# Side-chain swaps in a minibinder against Mth938-like domain-containing protein

The target is Mth938-like domain-containing protein.

Target sequence: MIESVSMGKLLFKGKVSRSDTIVYSDHMNTKWWIESRTTIEPVDLEDVFKAEPEVVVVGLGFMMPIRISDEAVEAMKAKGIEVHVDKAEKAAELFNKFSSSKKTVGLFHLL

Starting minibinder: MKSMSKDEEKIIEFIEKLKQAFQAILKDMKEEGENVDIFKSLFREAAKEFKKIFERAVGGGASIDELLDILYKFFKKLIWAFDDEEQ

Co-folded model of the target and the binder:
Amino acid sequence: MIESVSMGKLLFKGKVSRSDTIVYSDHMNTKWWIESRTTIEPVDLEDVFKAEPEVVVVGLGFMMPIRISDEAVEAMKAKGIEVHVDKAEKAAELFNKFSSSKKTVGLFHLL
Amino acid sequence: MKSMSKDEEKIIEFIEKLKQAFQAILKDMKEEGENVDIFKSLFREAAKEFKKIFERAVGGGASIDELLDILYKFFKKLIWAFDDEEQ
Repeated sequence: MIESVSMGKLLFKGKVSRSDTIVYSDHMNTKWWIESRTTIEPVDLEDVFKAEPEVVVVGLGFMMPIRISDEAVEAMKAKGIEVHVDKAEKAAELFNKFSSSKKTVGLFHLL
Repeated sequence: MKSMSKDEEKIIEFIEKLKQAFQAILKDMKEEGENVDIFKSLFREAAKEFKKIFERAVGGGASIDELLDILYKFFKKLIWAFDDEEQ
């Protein structure tokens, strides 16, 4: 369960991440590197594809939001992944909703 | 005159957003009882190296977008360095 999300903070199972994060079922990667300042691209999603999730939720940030390219969304959909893109708080709600019954990965930009 | 170019305004605005993000993170660290002095010390040490990198980029004719990328990546790596010190 993602317990809270705000600018520069994602709290998951009692652990804090202050940078771009990939959230899995039982742990986080707190050092997710998005190469572009403005846009998530397919190159940023290698670890997501390795996880083979059923659902991906994407939280786009706060003061310095990022977008996700059509190419990145289509790459996930081409693998049968159900994709949800929203602001960070809604994405966290969706992560918690889907992760109870489906293999879900959360991608969170926290700036 | 006091006019500023569009590029200068973009850089200043971006720096202001980074400052606001830095202050928000610092405030939360204080509320959680984390050692903010470590974060400030890491910033001071990293700023020396960053200044050299940034000046080389400007002297090499870097675009405004490239300069913003340097500032942004510096900020992100600073957060990583702090997380490593926290263990």

All structures and effects described here come from computation, and none from experiment.

## Y72F, F75M and K77R

The Y72F/F75M/K77R variant, set against the starting design, is a weaker predicted binder. Phe72 keeps the tyrosine's contacts and adds the target's His109, but Met75 lets go of the target's Leu111 and Arg77 only grazes its Trp33. Poorer hydrophobic packing may be the cost. The starting design remains the template, the sequence on which further swaps are made.

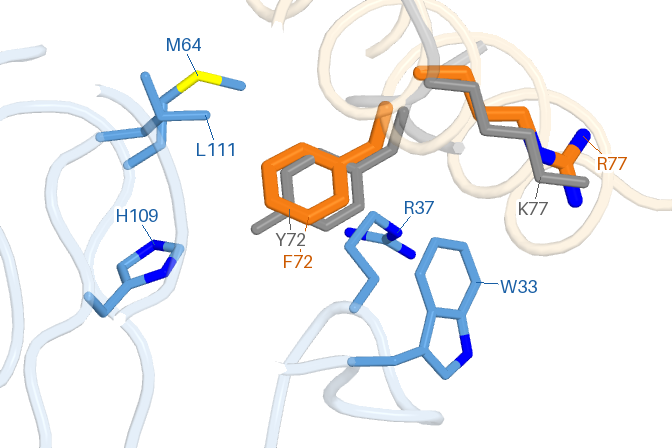
Y72F and K77R near the target's Trp33, Arg37 and Leu111, with old side chains gray, new ones orange and target residues blue. Throughout, dashed lines are the polar contacts of just the one model drawn; only those that persist from model to model count as bonds in the text.

## L18A, E32Q and D65G

Introduce L18A, E32Q and D65G and what you get is a steep decline in predicted binding. Ala18 is too short to rest properly against the target's Met64, while the other swaps remove salt bridges to its Lys9 and Arg37. Glycine may also loosen the binder's third helix. All three are dropped.

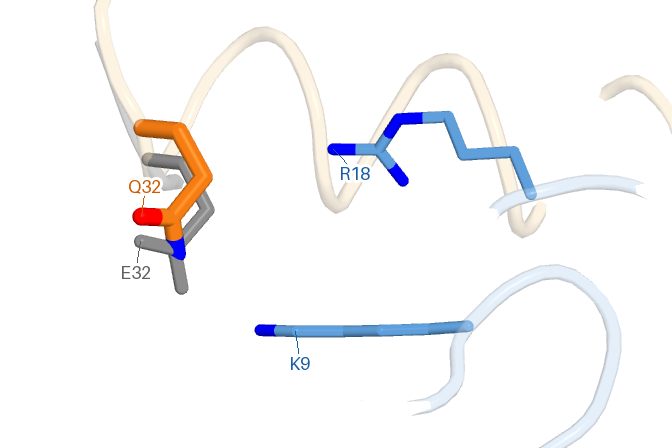
E32Q beside the target's Lys9 and Arg18.

## M29Q, L68Y and D83W

When M29Q, L68Y and D83W are applied, contact with the target should weaken sharply. The contacts don't explain this: Gln29 and Tyr68 still lie against the target's Arg18 and Arg37, respectively, and Trp83 newly reaches Arg18. The template stands.

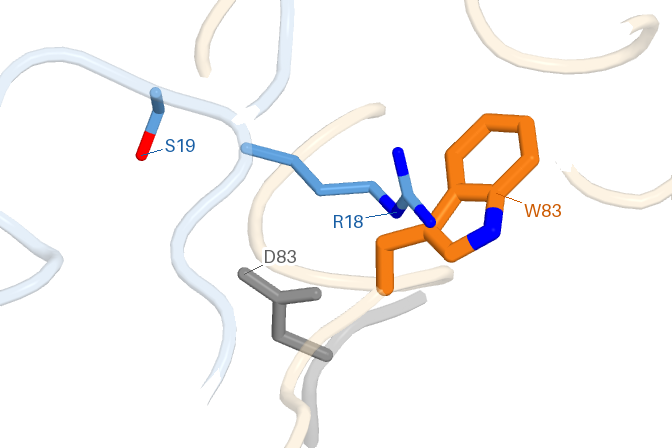
D83W with the target's Arg18 and Ser19.

## L18A, D28Y, E32V and E34Q

The binder bearing L18A, D28Y, E32V and E34Q is predicted to engage the target far less tightly than the template does. It cannot be placed reliably, so its contacts are unknown. In the template, which is retained, Leu18 meets the target's Met64 and the three acids pair with its Lys9 and Arg18. Neutralizing that acidic cluster plausibly contributes.

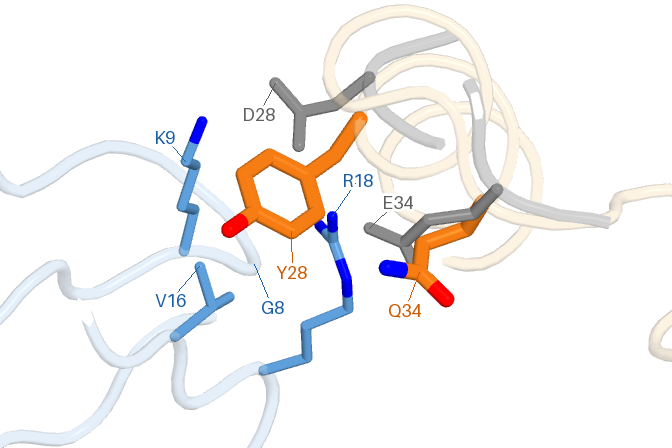
D28Y and E34Q laid onto the template's pose, near the target's Lys9 and Arg18.

## Q20E, E32I and W80F

There is reason to expect that Q20E, E32I and W80F make binding neither stronger nor weaker. Glu20 still touches the target's Met63, and Phe80 preserves the aromatic contact with its Lys31 and Trp33. Ile32 gives up the Lys9 salt bridge, so that pairing looks dispensable, though a new one between binder Lys76 and target Asp20 may compensate. The swaps are not adopted.

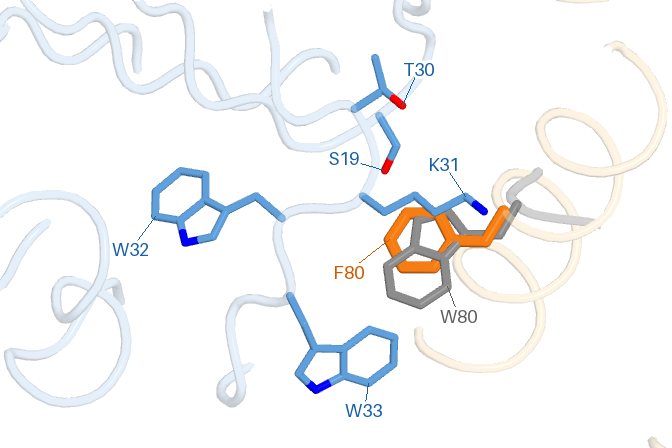
W80F near the target's Lys31 and Trp33.

## A24E, Y72K and K73M

Set against the template, the A24E/Y72K/K73M variant is a weaker binder in the model. Glu24 reaches the target's Met7, and Lys72 hydrogen-bonds to the target backbone from Ile34 to Ser36. But Lys72 abandons the target's Met64 and Leu111, and Met73 cannot form the salt bridge to its Glu35. The new bonds apparently don't repay the losses, and the template stays.

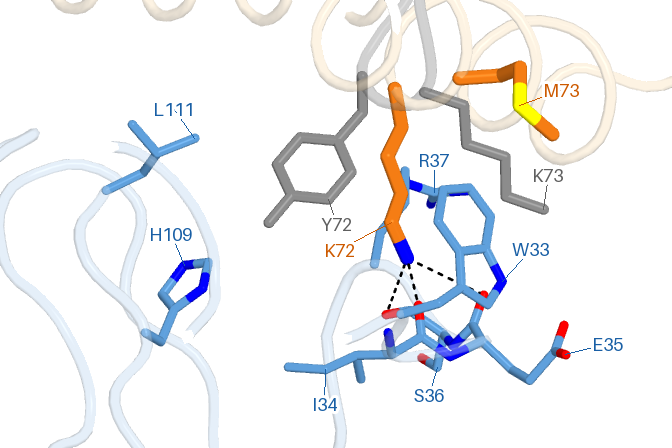
Y72K and K73M with the target's Trp33, Ile34, Glu35, Ser36 and Arg37.

## Q20Y, M29W, Y72E and K77L

Introduce Q20Y, M29W, Y72E and K77L and predicted binding falls a long way. Tyr20 adds the target's Met7 and Trp29 stays on its Arg18, but Glu72 leaves Met64 and Leu111, and Leu77 hardly reaches Trp33. Salt bridges from the binder's Glu34, Asp69 and Lys73 also vanish. A charge seems a poor substitute for the ring at 72, although four swaps share responsibility. None is kept.

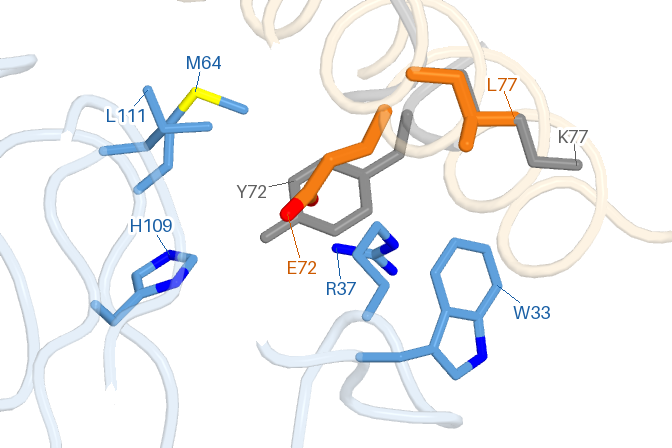
Y72E and K77L near the target's Trp33, Arg37, Met64 and Leu111.

## A21S, L68Q and D69E

With A21S, L68Q and D69E applied, the hold on the target should weaken. Gln68 gains a hydrogen bond to the target's Arg37, and Glu69 keeps that salt bridge while also bonding to the arginine's backbone. Ser21, like the alanine, only brushes Met7, Met63 and Leu111 on the target. Placing polar groups near such greasy residues may cost more than the new bonds return. The template is unchanged.

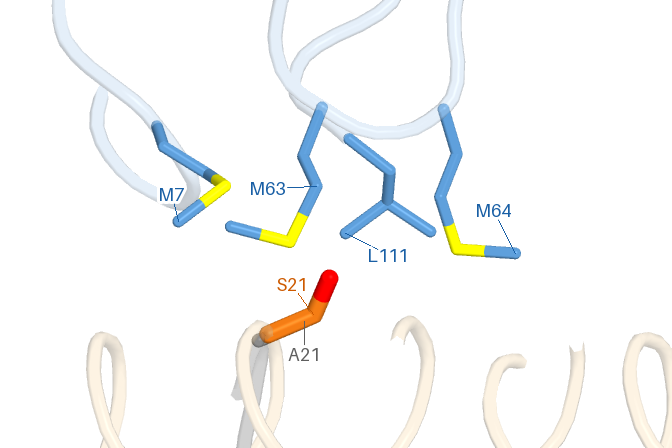
A21S among the target's Met7, Met63, Met64 and Leu111.

## Q20I, L68M and I79L

The binder bearing Q20I, L68M and I79L is expected to engage the target more tightly than the template does. No new partners appear: Ile20 stays on the target's Met63, Met68 on its Arg37, and Leu79 on its Ser19, with less contact to Arg18. Isoleucine may suit a methionine neighbour better than glutamine does, but no swap is tested alone. This variant becomes the template.

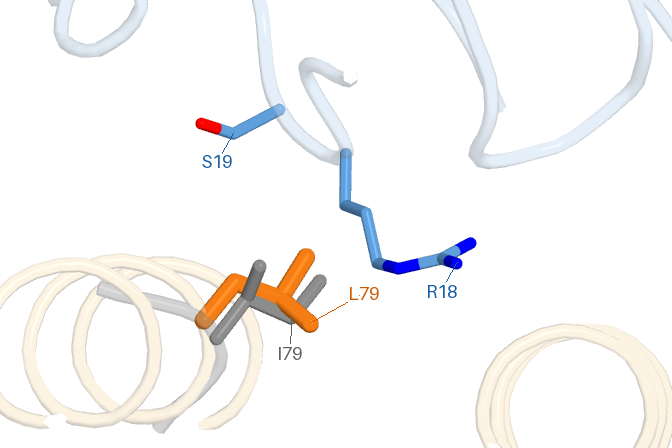
I79L beside the target's Arg18 and Ser19.

## I15L, E16N and I64V

There is reason to expect that I15L, E16N and I64V leave binding about where it is. None of these binder positions has a lasting contact with the target, before or after, which fits the result. They are not carried forward.

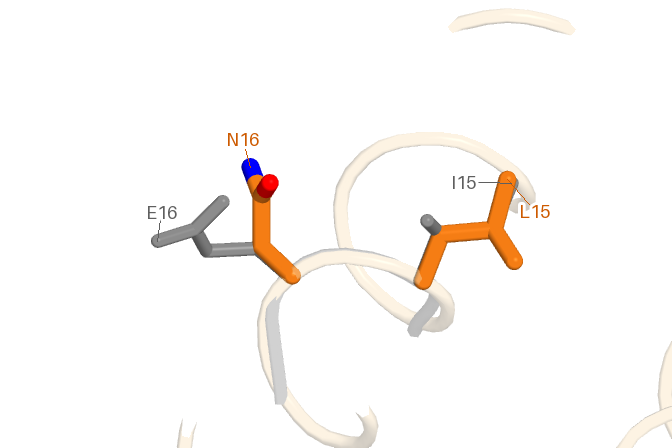
I15L and E16N, with no target residue close enough to be drawn.

## K73L, F75I and K76W

The K73L/F75I/K76W variant, compared with the template, is a much weaker predicted binder. Leu73 and Trp76 still lean on the target's Trp33, but lose the salt bridge to its Glu35 and the hydrogen bond to its Ile34 backbone. Ile75 only skims Leu111. Lysine probably suits this site because its carbon chain covers the ring while its amine finds a polar partner. The variant is set aside.

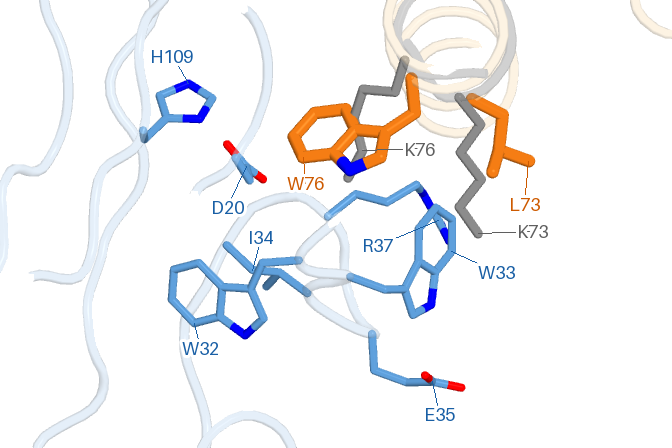
K76W and K73L near the target's Asp20, Trp33, Ile34 and Glu35.

## K30A, F82A and D83N

Introduce K30A, F82A and D83N and what you get is an improvement in predicted binding. In the template, Asp83 hydrogen-bonds to the target's Thr30; Asn83 bonds to its Ser19 and Arg18 backbone. An amide can both donate and accept hydrogen bonds, which may suit this loop. Positions 30 and 82 stay clear of the target but could contribute indirectly. All three swaps join the template.

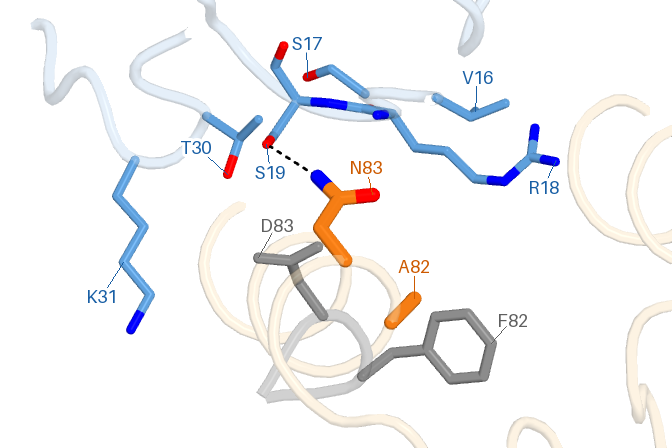
D83N and F82A near the target's Arg18, Ser19 and Thr30.

## D28Q, M68D and D69I

When D28Q, M68D and D69I are applied, the interaction should weaken greatly. Gln28 trades salt bridges with the target's Lys9 and Arg18 for a hydrogen bond to Arg18. Asp68 pairs with the target's Arg37, but Ile69 drops away and binder Asp65 loses its own pairing. Moving the acid seems not to reproduce the original arrangement, and the template is retained.

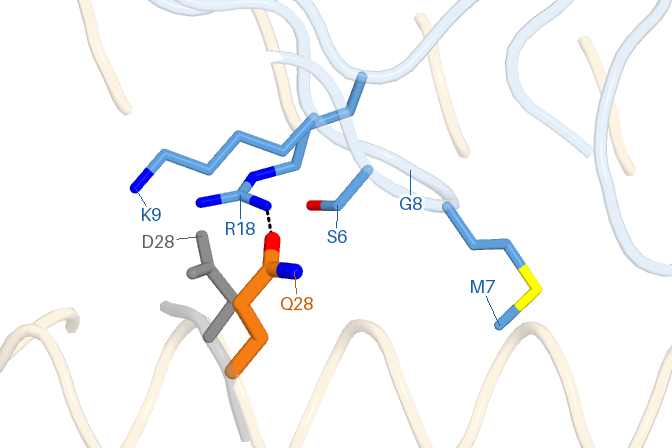
D28Q beside the target's Lys9 and Arg18.

## D65E, M68W and N83Y

The binder bearing D65E, M68W and N83Y engages the target far less tightly than the template in the model. Glu65 and Trp68 maintain contact with the target's Arg37, but Tyr83 exchanges the asparagine's hydrogen bonds for a touch on its Thr30, and binder Tyr72 slips off Leu111. As with the earlier L68Y and D83W, large rings may fit these positions badly. The swaps are discarded.

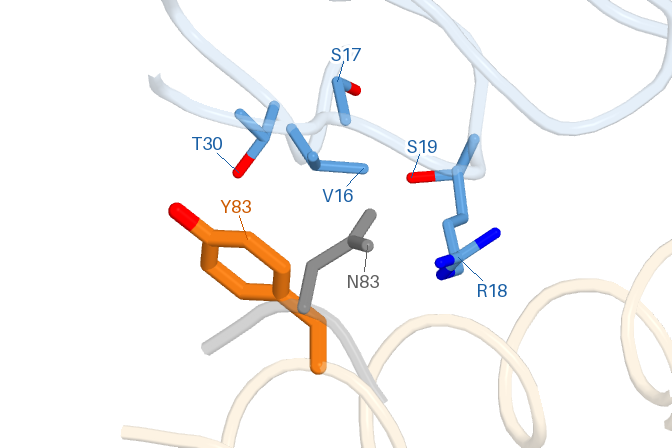
N83Y near the target's Arg18, Ser19 and Thr30.

## A24K, I38G, I70L and E86S

There is reason to expect that A24K, I38G, I70L and E86S make binding stronger. Where alanine scarcely reached the target's Met7, Lys24 lies along it and hydrogen-bonds to its backbone. That is the likeliest source of the gain, though it is not isolated. Gly38 and Leu70 are off the interface, and Ser86 just grazes the target's Arg18. Binder Asp28 loses Lys9 yet keeps Arg18. This is the new template.

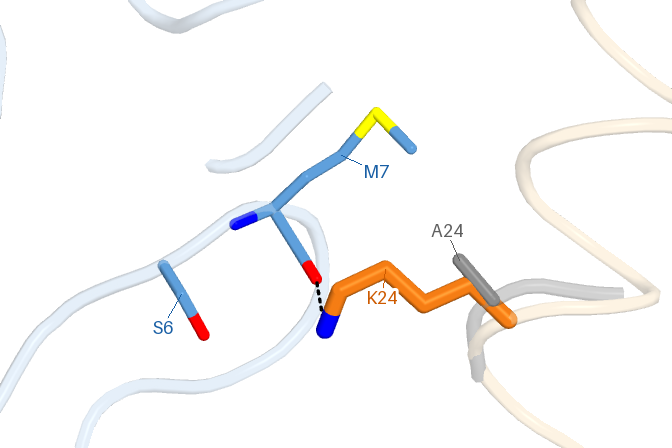
A24K with the target's Ser6 and Met7.

## M29Q, D65Y and D69E

The M29Q/D65Y/D69E variant, set against the template, is predicted to bind much more weakly. Gln29 still meets the target's Arg18 and Glu69 still pairs with its Arg37, but Tyr65 forfeits that salt bridge. The binder's Met68 also leaves Arg37, and its Lys24 loses the backbone bond, suggesting a wider disturbance. The template stays.

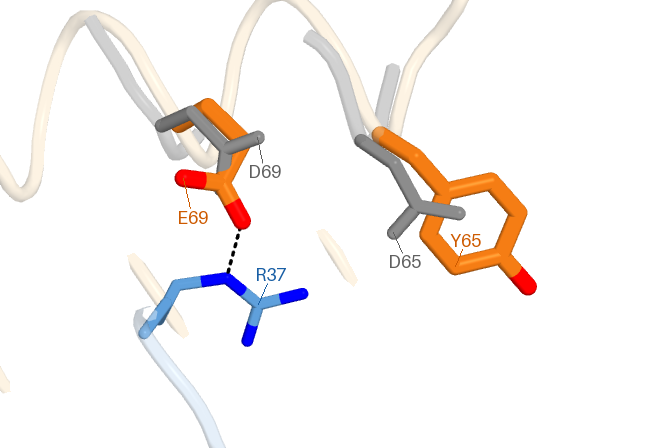
D69E and D65Y around the target's Arg37.

## What the target wants from a binder

The best design carries Q20I, A24K, K30A, I38G, L68M, I70L, I79L, F82A, D83N and E86S. It is predicted to bind far better than the start, with a confidently modelled interface.

Final sequence: MKSMSKDEEKIIEFIEKLKIAFQKILKDMAEEGENVDGFKSLFREAAKEFKKIFERAVGGGASIDELMDLLYKFFKKLLWAANDESQ

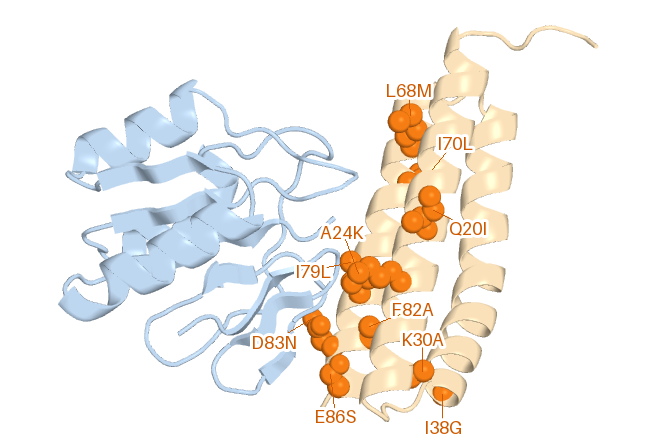
The final complex, with the target pale blue, the binder pale orange and side chains that differ from the start as orange spheres.

Because swaps always come in groups, each preference is an inference. The predictions favor hydrophobic cover for the target's Met63, Met64 and Leu111, supplied by the binder's Phe14, Leu18, Ile20, Tyr72, Phe75 and Leu79.

They also favor acids facing the target's arginines, with methionine alongside: Asp28, Glu34 and Met29 at Arg18, and Asp65, Asp69 and Met68 at Arg37. Pairing with its Lys9 appears less important.

Around the target's Trp33, the favored binder has lysines at 73, 76 and 77 and an aromatic residue at 80. Lys24 and Asn83 add hydrogen bonds to the backbone of target loops.

The predictions argue against shrinking binder Leu18, putting a charge at 72, replacing Phe75, stripping the acids that face the arginines, or placing large rings at 29, 68 and 83. Extra contacts alone are a poor guide, since several variants gain them and are still predicted to bind more weakly.